Designing a minibinder against a bacterial phasin

The site on this bacterial phasin posed a problem of mixed chemistry. Its helices presented phenylalanines, methionines and small residues such as alanine and glycine, bordered by both acids and bases. A binder had to cover an uneven, greasy surface while accommodating the charges along its edge.

Target sequence: METAKLAKQTLAFQKTMFDNSYNAMLMVQDQSEKVLNSYLDQLPWVTEESKSSLKSSIDMAKQARDDFKKAVEDGFAKFEELIEEK

Starting binder, 94 residues: SDDDVDEVVEESIAAVLDELSSLVDEFNAAVAESNEPLSSRERAVLFFYSFFRPPARRGGGGLAAKSPLLFLLLALRFALIYMIDERRRRIRRR

Predicted complex (target, then binder):
């Protein structure tokens, strides 16, 4: 069953590439958030209300990022299940 | 060369974005037919599609030709196909 073996190898590669790419995205977003917060802390006209609103938007984006990862993982798991039944 | 690899990655990104656009249309049709609201995971996938999709084509100097973007788009493609299939299965059960 060389086709099933190739499918498993291809899926493993795609999972690894996705994990690496997702983690790179997390690192960039985390660093960008730190830089933005540091910059805004230096601006005296930026209100605490504005900073709180920005934090809420960032938290919503982080939740969406997590849900995206879970949707991808559900797809990988389903495909893995189909390969293993053969 | 690095220039050849970057060009291949950029062409691959464009091709995947075109395919993603068709998949989003297909998914939206499945949502309309199933007449069920979007789940949080479905909303997240669509949010990331719109986030990665360039709104307008400008000069080529602004394009981020990065392999991580390509693999995120390929994963997005996989998630969309699964979501379409899931929605179609719900339609058949009714």
């Amino acid at each position: 069953m060389e086709t099933a073996k190739l499918a498993k190898q291809t899926l493993a590669f795609q999972k690894t590439m996705f994990d690496n790419s997702y983690n790179a995205m997390l690192m960039v977003q985390d660093q960008s958030e730190k830089v933005l917060n540091s910059y805004l802390d230096q601006l005296p006209w930026v209100t605490e209300e504005s900073k709180s609103s920005l934090k809420s938007s960032i938290d919503m984006a982080k939740q969406a990022r997590d849900d995206f990862k879970k949707a991808v993982e559900d797809g990988f798991a389903k495909f893995e299940e189909l390969i293993e039944e053969k | 060369s690095d220039d050849d690899v970057d060009e291949v990655v950029e062409e691959s990104i464009a091709a995947v974005l075109d395919e993603l656009s068709s998949l989003v249309d297909e998914f939206n049709a499945a949502v309309a037919e199933s007449n069920e609201p979007l789940s949080s995971r479905e909303r997240a996938v669509l949010f990331f599609y719109s986030f990665f999709r360039p709104p307008a084509r400008r000069g080529g100097g602004g394009l981020a030709a990065k392999s991580p973007l390509l693999f995120l788009l390929l994963a997005l493609r996989f998630a969309l196909i699964y979501m379409i299939d899931e929605r179609r299965r719900r339609i058949r059960r009714r």

The binder met the target with its second and third helices. Each round applied substitutions to the incumbent, the best design up to that point, and compared the variant with it. All structures and binding effects here were computed rather than measured, and they may be mistaken.

Round 1 looked at Phe48→Tyr/Ile81→Phe. Phe48, on helix 2, had rested against the target's Met25, Ala64, Arg65 and Phe68, while Ile81, on helix 3, had no lasting partner. The prediction was greatly enhanced binding, and the variant became the incumbent. Tyr48 kept the same neighbours, Phe81 reached the target's Phe79, and the binder's Arg41 shifted from target Ala71 to Asp67. The new aromatic pairing plausibly buried more greasy surface, although the tyrosine may also have contributed.

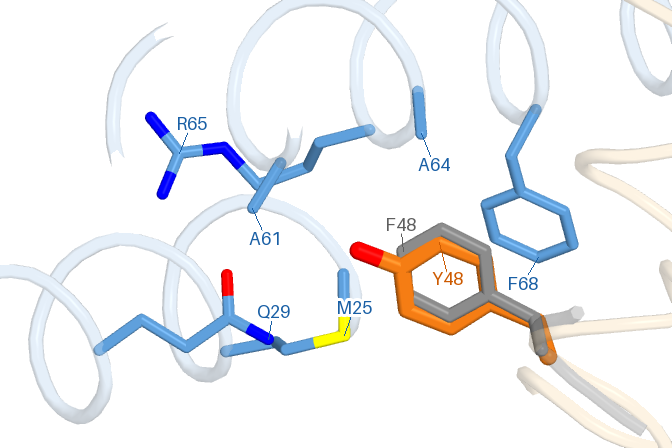
Phe48→Tyr near target Met25, Ala64, Arg65 and Phe68, with the old side chain gray, the new one orange and target residues blue. Throughout, dashed lines are the polar contacts of just the one model drawn; the discussion ignores those that don't recur across predictions.

Round 2 evaluated Ser40→Asp/Tyr82→Trp. Ser40, on helix 2, had hydrogen-bonded to the target's Asp67, and Tyr82, on helix 3, had lain against its Asp74, Gly75 and Lys78. The result was a looser predicted binder than the incumbent. Trp82 traded Asp74 for the target's Phe79 and Leu82, while Asp40 put one carboxylate beside another. Exchanging a hydrogen bond for repulsion probably outweighed any gain from the larger ring.

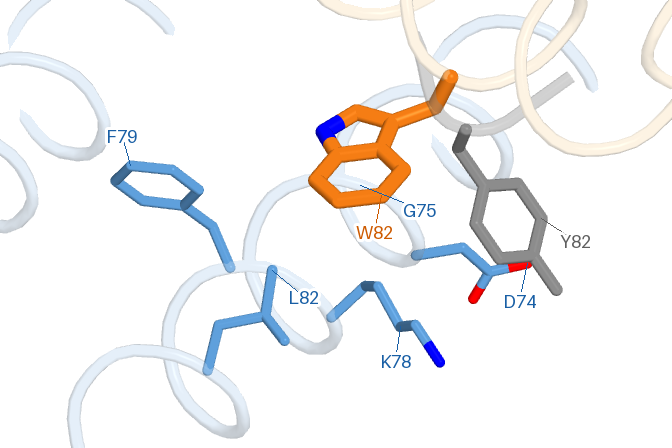
Tyr82→Trp among target Asp74, Gly75, Lys78, Phe79 and Leu82.

Round 3 combined Ser40→Trp/Phe52→Leu/Phe71→Met/Leu72→Arg. Ser40 had bonded to the target's Asp67, and Phe52, in a loop, had touched its Met25. On helix 3, Phe71 had covered target Phe13 and Met17, and Leu72 had sat among Phe18, Ser21, Tyr22 and Met25. Predicted engagement waned sharply. The variant could not be placed reliably, so its contacts were unknown. Arginine's charge in a largely nonpolar patch was a likely culprit, though not the only candidate.

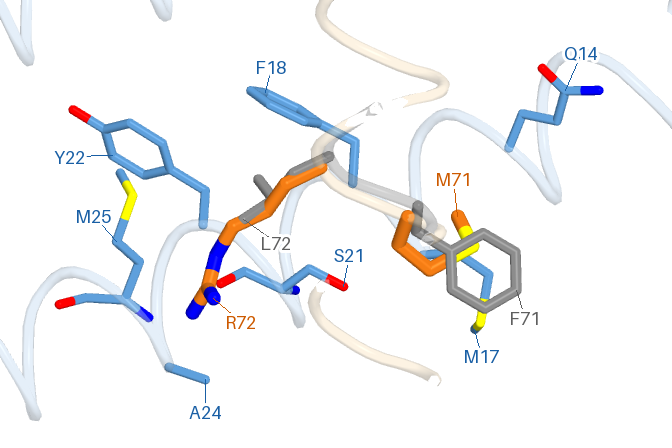
Leu72→Arg and Phe71→Met, overlaid on the incumbent's pose, near target Met17, Phe18, Ser21, Tyr22 and Met25.

Round 4 made the single substitution Ala75→Gly on helix 3, where the binder's methyl group had met the target's Phe18 and Val72. Judged against the incumbent, the modelled hold was firmer, and the glycine was carried forward. It only grazed those two residues, so the contacts did not explain the gain. Removing the methyl may have let the helix settle more comfortably.

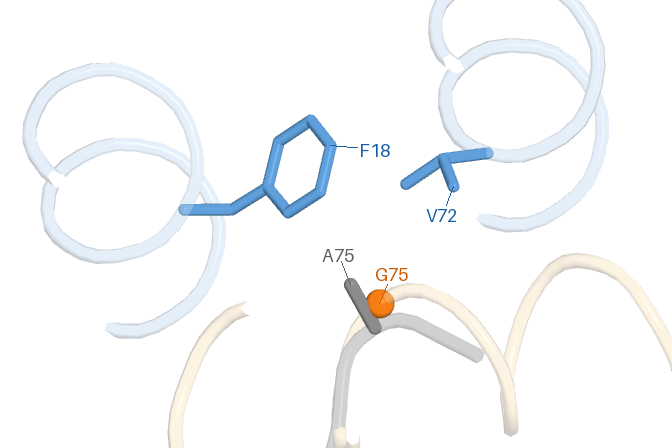
Ala75→Gly opposite target Phe18 and Val72.

Round 5 tried Ser40→Lys/Val45→Leu, both on helix 2. Ser40 had its hydrogen bond to the target's Asp67, and Val45 had just brushed its Ala71. The pair was predicted to do essentially nothing to binding and was not kept. Leu45 reached target Phe68, but Lys40 made only glancing contact with Asp67, and the binder's Arg41 no longer lay against that aspartate. Gains and losses may have cancelled.

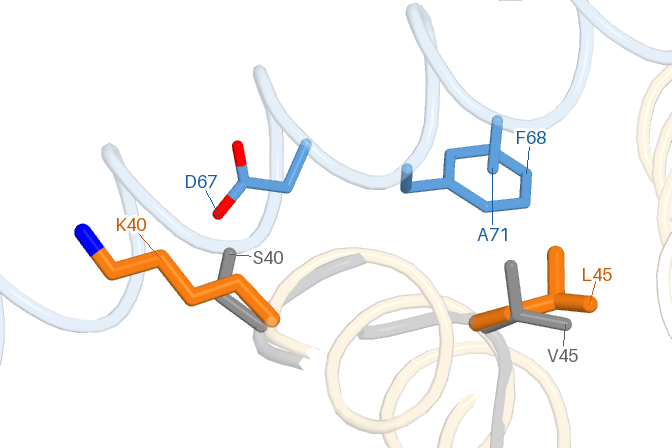
Val45→Leu and Ser40→Lys near target Asp67, Phe68 and Ala71.

Under evaluation in round 6 was Arg41→Tyr/Arg77→Lys. Arg41, on helix 2, had run along the target's Asp67 and Lys70 and formed a salt bridge with its Asp74. Arg77, on helix 3, had skimmed target Gln14. The variant was computed to bind more loosely than the incumbent. Tyr41 still touched Asp67 and Lys70, and Lys77 found no regular partner. The likeliest cost was the salt bridge, which a neutral ring could not make.

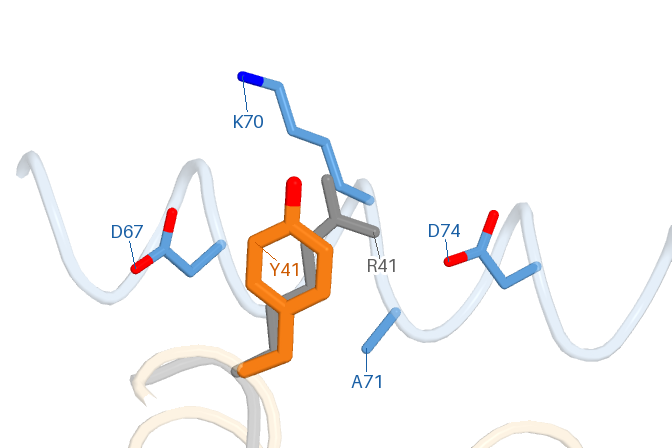
Arg41→Tyr beside target Asp67, Lys70, Ala71 and Asp74.

Round 7 altered helix 3 with Leu72→Ile/Leu74→Ile/Phe78→Ala/Tyr82→Asn. Leu72 had contacted the target's Phe18, Ser21, Tyr22 and Met25, while Leu74 had been unengaged. Phe78 had spanned target Leu11, Gln14, Gly75, Phe76 and Phe79, and Tyr82 had covered Asp74, Gly75 and Lys78. Predicted engagement intensified, and all four substitutions entered the incumbent. Ile72 exchanged Met25 for Phe68, and Ile74 picked up Gln14. Ala78 retained the target's Gly75, Phe76 and Phe79, and Asn82 retained Gly75 and Lys78, while the binder's Phe52 drew away from Met25. Shedding two rings perhaps allowed a closer fit, but no one substitution could be credited.

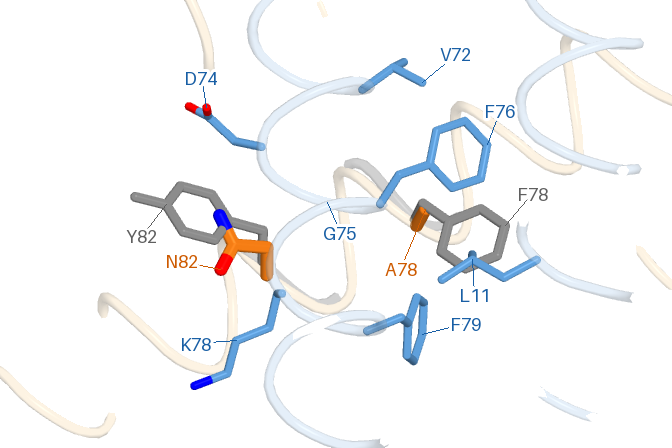
Phe78→Ala and Tyr82→Asn facing target Leu11, Asp74, Gly75, Phe76, Lys78 and Phe79.

Round 8 tested Ala44→Leu alone. This helix 2 alanine had nestled against the target's Ala64, Asp67 and Phe68. The variant's predicted hold was looser than the incumbent's. Leucine met the same three residues, but the binder's Ser40 lost its hydrogen bond and Arg41 slid from Asp67 toward target Ala71. The extra bulk apparently nudged helix 2 out of position.

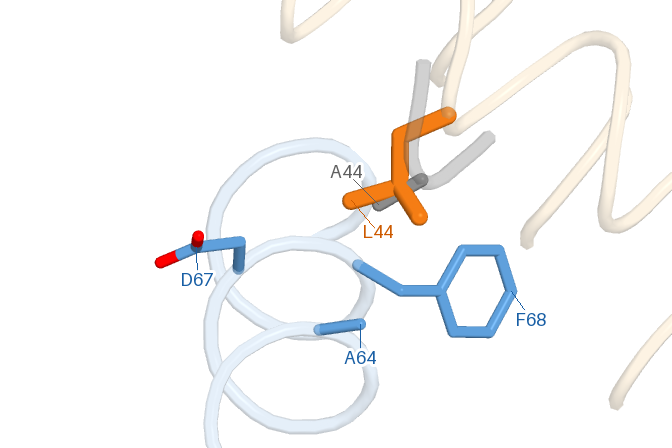
Ala44→Leu against target Ala64, Asp67 and Phe68.

Round 9 looked at Phe52→Gln in the loop with Leu63→Phe/Phe71→Ile/Arg89→Lys on helix 3. Phe52 had been grazing the target's Met25, Leu63 had no partner, Phe71 had covered target Phe13 and Met17, and Arg89 had lain near the like-charged Lys78. The prediction was reduced binding. Gln52 and Phe63 made no lasting contact, and Lys89 left the charge pairing as it was. Ile71 moved to the target's Gln14, Met17 and Phe18, while the binder's Ile72 lost Ser21, Tyr22 and Phe68. Losing the ring at 71 may have unsettled this stretch of helix.

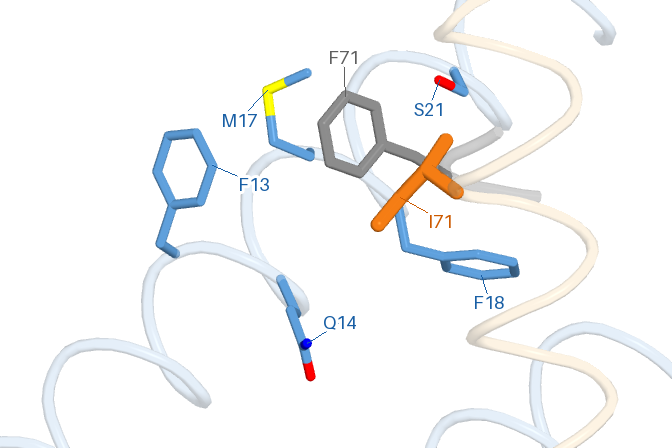
Phe71→Ile near target Phe13, Gln14, Met17 and Phe18.

Round 10 evaluated Leu63→Phe/Ser67→Asp/Ile72→Leu/Leu76→Tyr, all on helix 3. Leu63 had been free, Ser67 had brushed the target's Ser21, Ile72 had touched its Phe18, Ser21, Tyr22 and Phe68, and Leu76 had leaned on Phe68. The result was a far looser predicted binder. Phe63 reached target Met25 as the binder's Tyr48 lost it, Asp67 stayed marginal, Leu72 lacked the Phe68 contact, and Tyr76 kept it. Leucine had served at 72 before, so crowding by the new rings or the added charge seemed likelier causes.

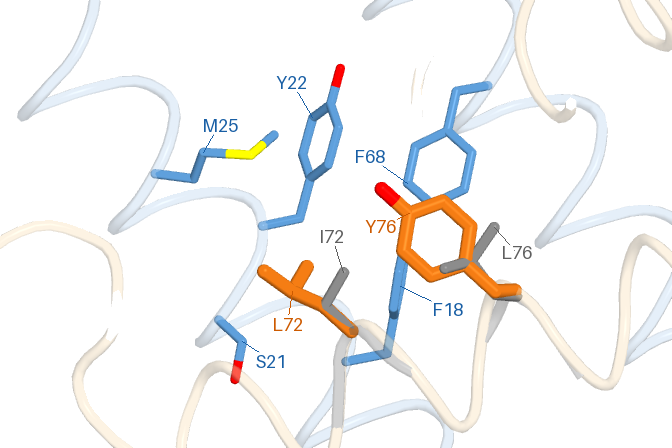
Ile72→Leu and Leu76→Tyr near target Phe18, Ser21, Tyr22 and Phe68.

Round 11 paired Ala44→Val on helix 2 with Ala79→Phe on helix 3. Ala44 had faced the target's Ala64, Asp67 and Phe68, and Ala79 its Ala71 and Val72. Modelled engagement fell away steeply, and no trustworthy complex emerged. Both methyl groups had sat directly against a target helix, probably leaving too little room for a branched side chain at one, a ring at the other, or both.

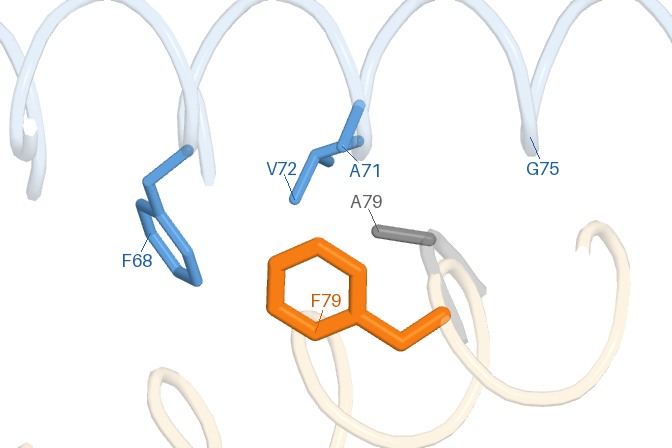
Ala79→Phe opposite target Phe68, Ala71, Val72 and Gly75.

Round 12 introduced Arg41→Lys/Ala44→Leu on helix 2. Arg41 had touched the target's Asp67 and Lys70 and bridged to its Asp74, while Ala44 had met Ala64, Asp67 and Phe68. Against the incumbent, the computed hold was looser. Lys41 touched only target Ala71, keeping the charge but losing the bridge. Leu44 kept the alanine's partners, but the Ser40 hydrogen bond vanished again, the binder's Tyr48 left Met25, and its Asp85 gained contact with target Lys78. Leucine alone had already been unfavorable, so lysine's share was unclear.

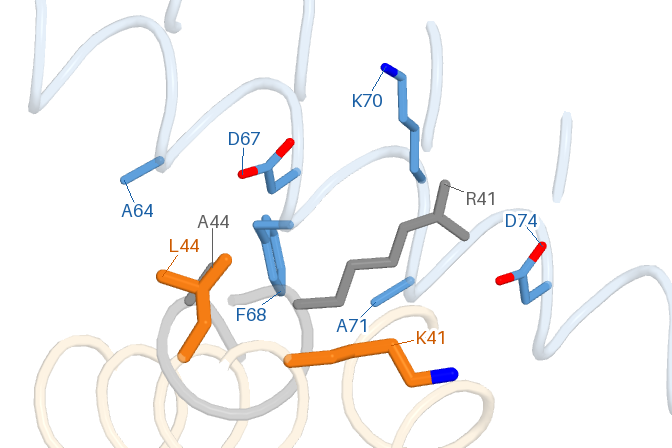
Ala44→Leu and Arg41→Lys near target Ala64, Asp67, Phe68, Ala71 and Asp74.

Round 13 tried Phe52→Arg/Leu76→Ile. The loop phenylalanine had been in faint contact with the target's Met25, and Leu76, on helix 3, had leaned on its Phe68. Binding was predicted to be enhanced, and this became the incumbent. Arg52 had no regular partner and Ile76 still met Phe68, so the contacts offered no clear reason. A polar side chain may have suited the loop, or isoleucine may have fitted the ring better.

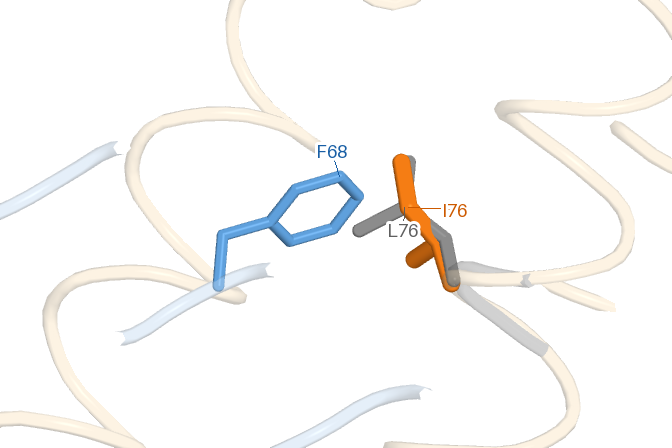
Leu76→Ile beside target Phe68.

Round 14 evaluated Ala78→Glu/Asp85→Glu on helix 3. Ala78 had faced the target's Gly75, Phe76 and Phe79, and Asp85 had formed a salt bridge with its Lys78. The variant was a much looser predicted binder, with no dependable placement on the target. Burying a carboxylate against two phenylalanines was probably more costly than lengthening the acid at 85.

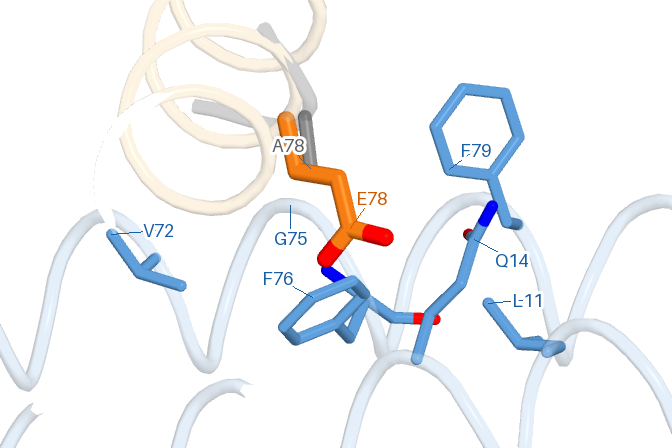
Ala78→Glu, overlaid on the incumbent's pose, near target Gly75, Phe76 and Phe79.

Round 15 combined Tyr48→Trp on helix 2 with Ser67→Asp/Arg77→Glu/Ala78→Leu on helix 3. Tyr48 had contacted the target's Met25, Arg65 and Phe68, Ser67 and Arg77 had skimmed its Ser21 and Gln14 respectively, and Ala78 had faced Gly75, Phe76 and Phe79. Predicted engagement waned markedly. Trp48 lost Arg65, neither new acid engaged the target, and Leu78 gained no partners. The indole may have fitted poorly, or the added negative charge may have been unwelcome, but these modest contact changes did not account for so large a drop.

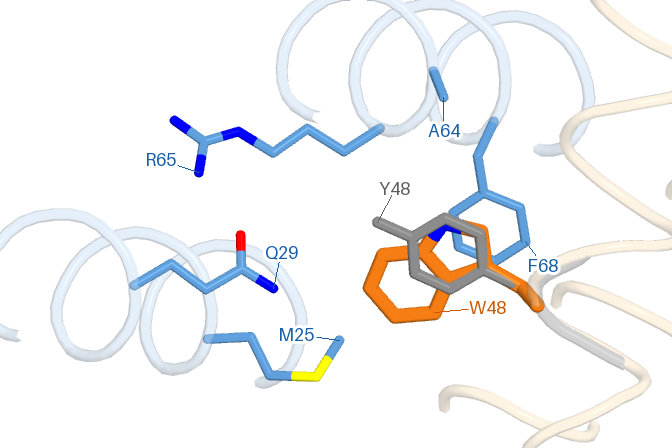
Tyr48→Trp near target Met25, Arg65 and Phe68.

Round 16 made Val8→Glu/Asp18→Glu on helix 1, where neither residue had been in sustained contact with the target. The modelled hold was neither appreciably firmer nor looser, and the incumbent stayed. Both glutamates also remained clear of the target, which presumably explained the indifference.

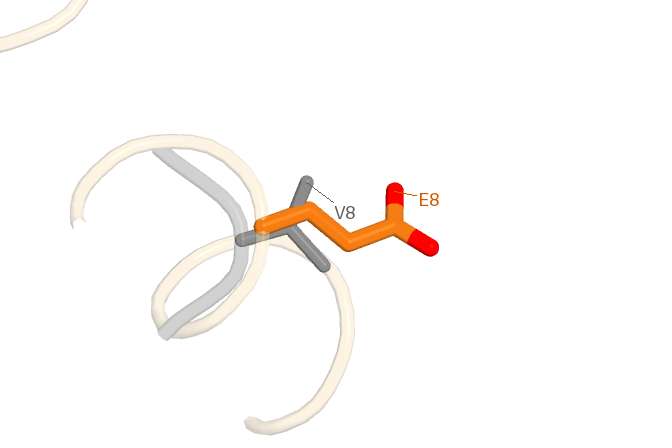
Val8→Glu, with no target residue close enough to be drawn.

Round 17 looked at Ala44→Leu/Ala78→Leu. Ala44, on helix 2, had met the target's Ala64, Asp67 and Phe68, and Ala78, on helix 3, its Gly75, Phe76 and Phe79. The prediction was greatly reduced binding, and the complex could not be modelled with confidence. The loss exceeded that from Leu44 alone in an earlier incumbent, suggesting that Leu78 added to it. Size could not be the whole explanation at 78, since earlier designs had accommodated phenylalanine there.

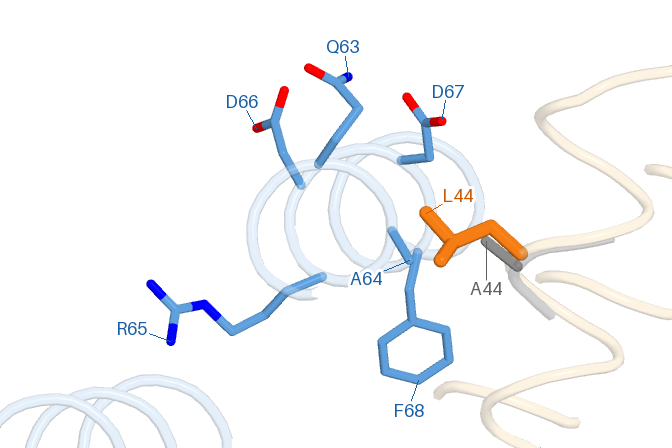
Ala44→Leu, overlaid on the incumbent's pose, near target Ala64, Asp67 and Phe68.

The best design overall came from round 13 and carried Phe48→Tyr/Phe52→Arg/Leu72→Ile/Leu74→Ile/Ala75→Gly/Leu76→Ile/Phe78→Ala/Ile81→Phe/Tyr82→Asn. It was predicted to bind far better than the starting design, with a confidently modelled interface.

Final binder: SDDDVDEVVEESIAAVLDELSSLVDEFNAAVAESNEPLSSRERAVLFYYSFRRPPARRGGGGLAAKSPLLFILIGIRAALFNMIDERRRRIRRR

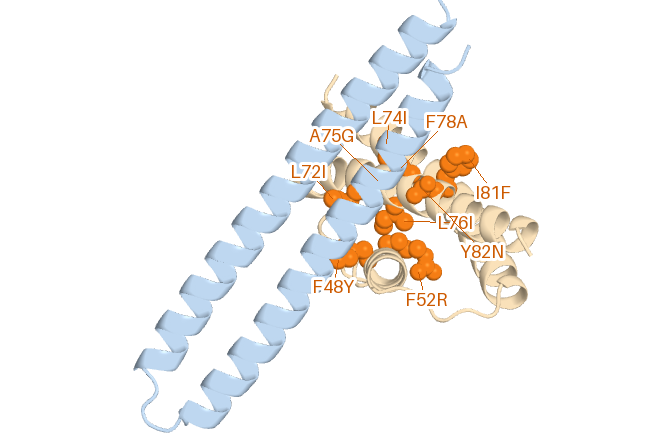
The whole final complex, with the target pale blue, the binder pale orange and side chains that differ from the start shown as orange spheres.

The predictions favored small side chains where the binder's helices pressed directly on the target: alanine at binder positions 44, 78 and 79, and glycine at 75. Larger nonpolar residues were favored around them, with Tyr48, Ile72 and Ile76 gathered about the target's Phe68, Phe71 over its Phe13 and Met17, and Phe81 against its Phe79. At the edge, the preferred design used Ser40 to hydrogen-bond to target Asp67, Arg41 to pair with Asp74, and Asp85 to pair with Lys78, with the compact Asn82 alongside.

The predictions argued against added bulk at binder positions 44 and 79, charge at the nonpolar positions 72 and 78, an acid facing the target's Asp67, and giving up the Arg41 salt bridge. Only the preferences for glycine over alanine at 75 and alanine over leucine at 44 rested on single substitutions; the rest were inferred from combinations and modelled contacts.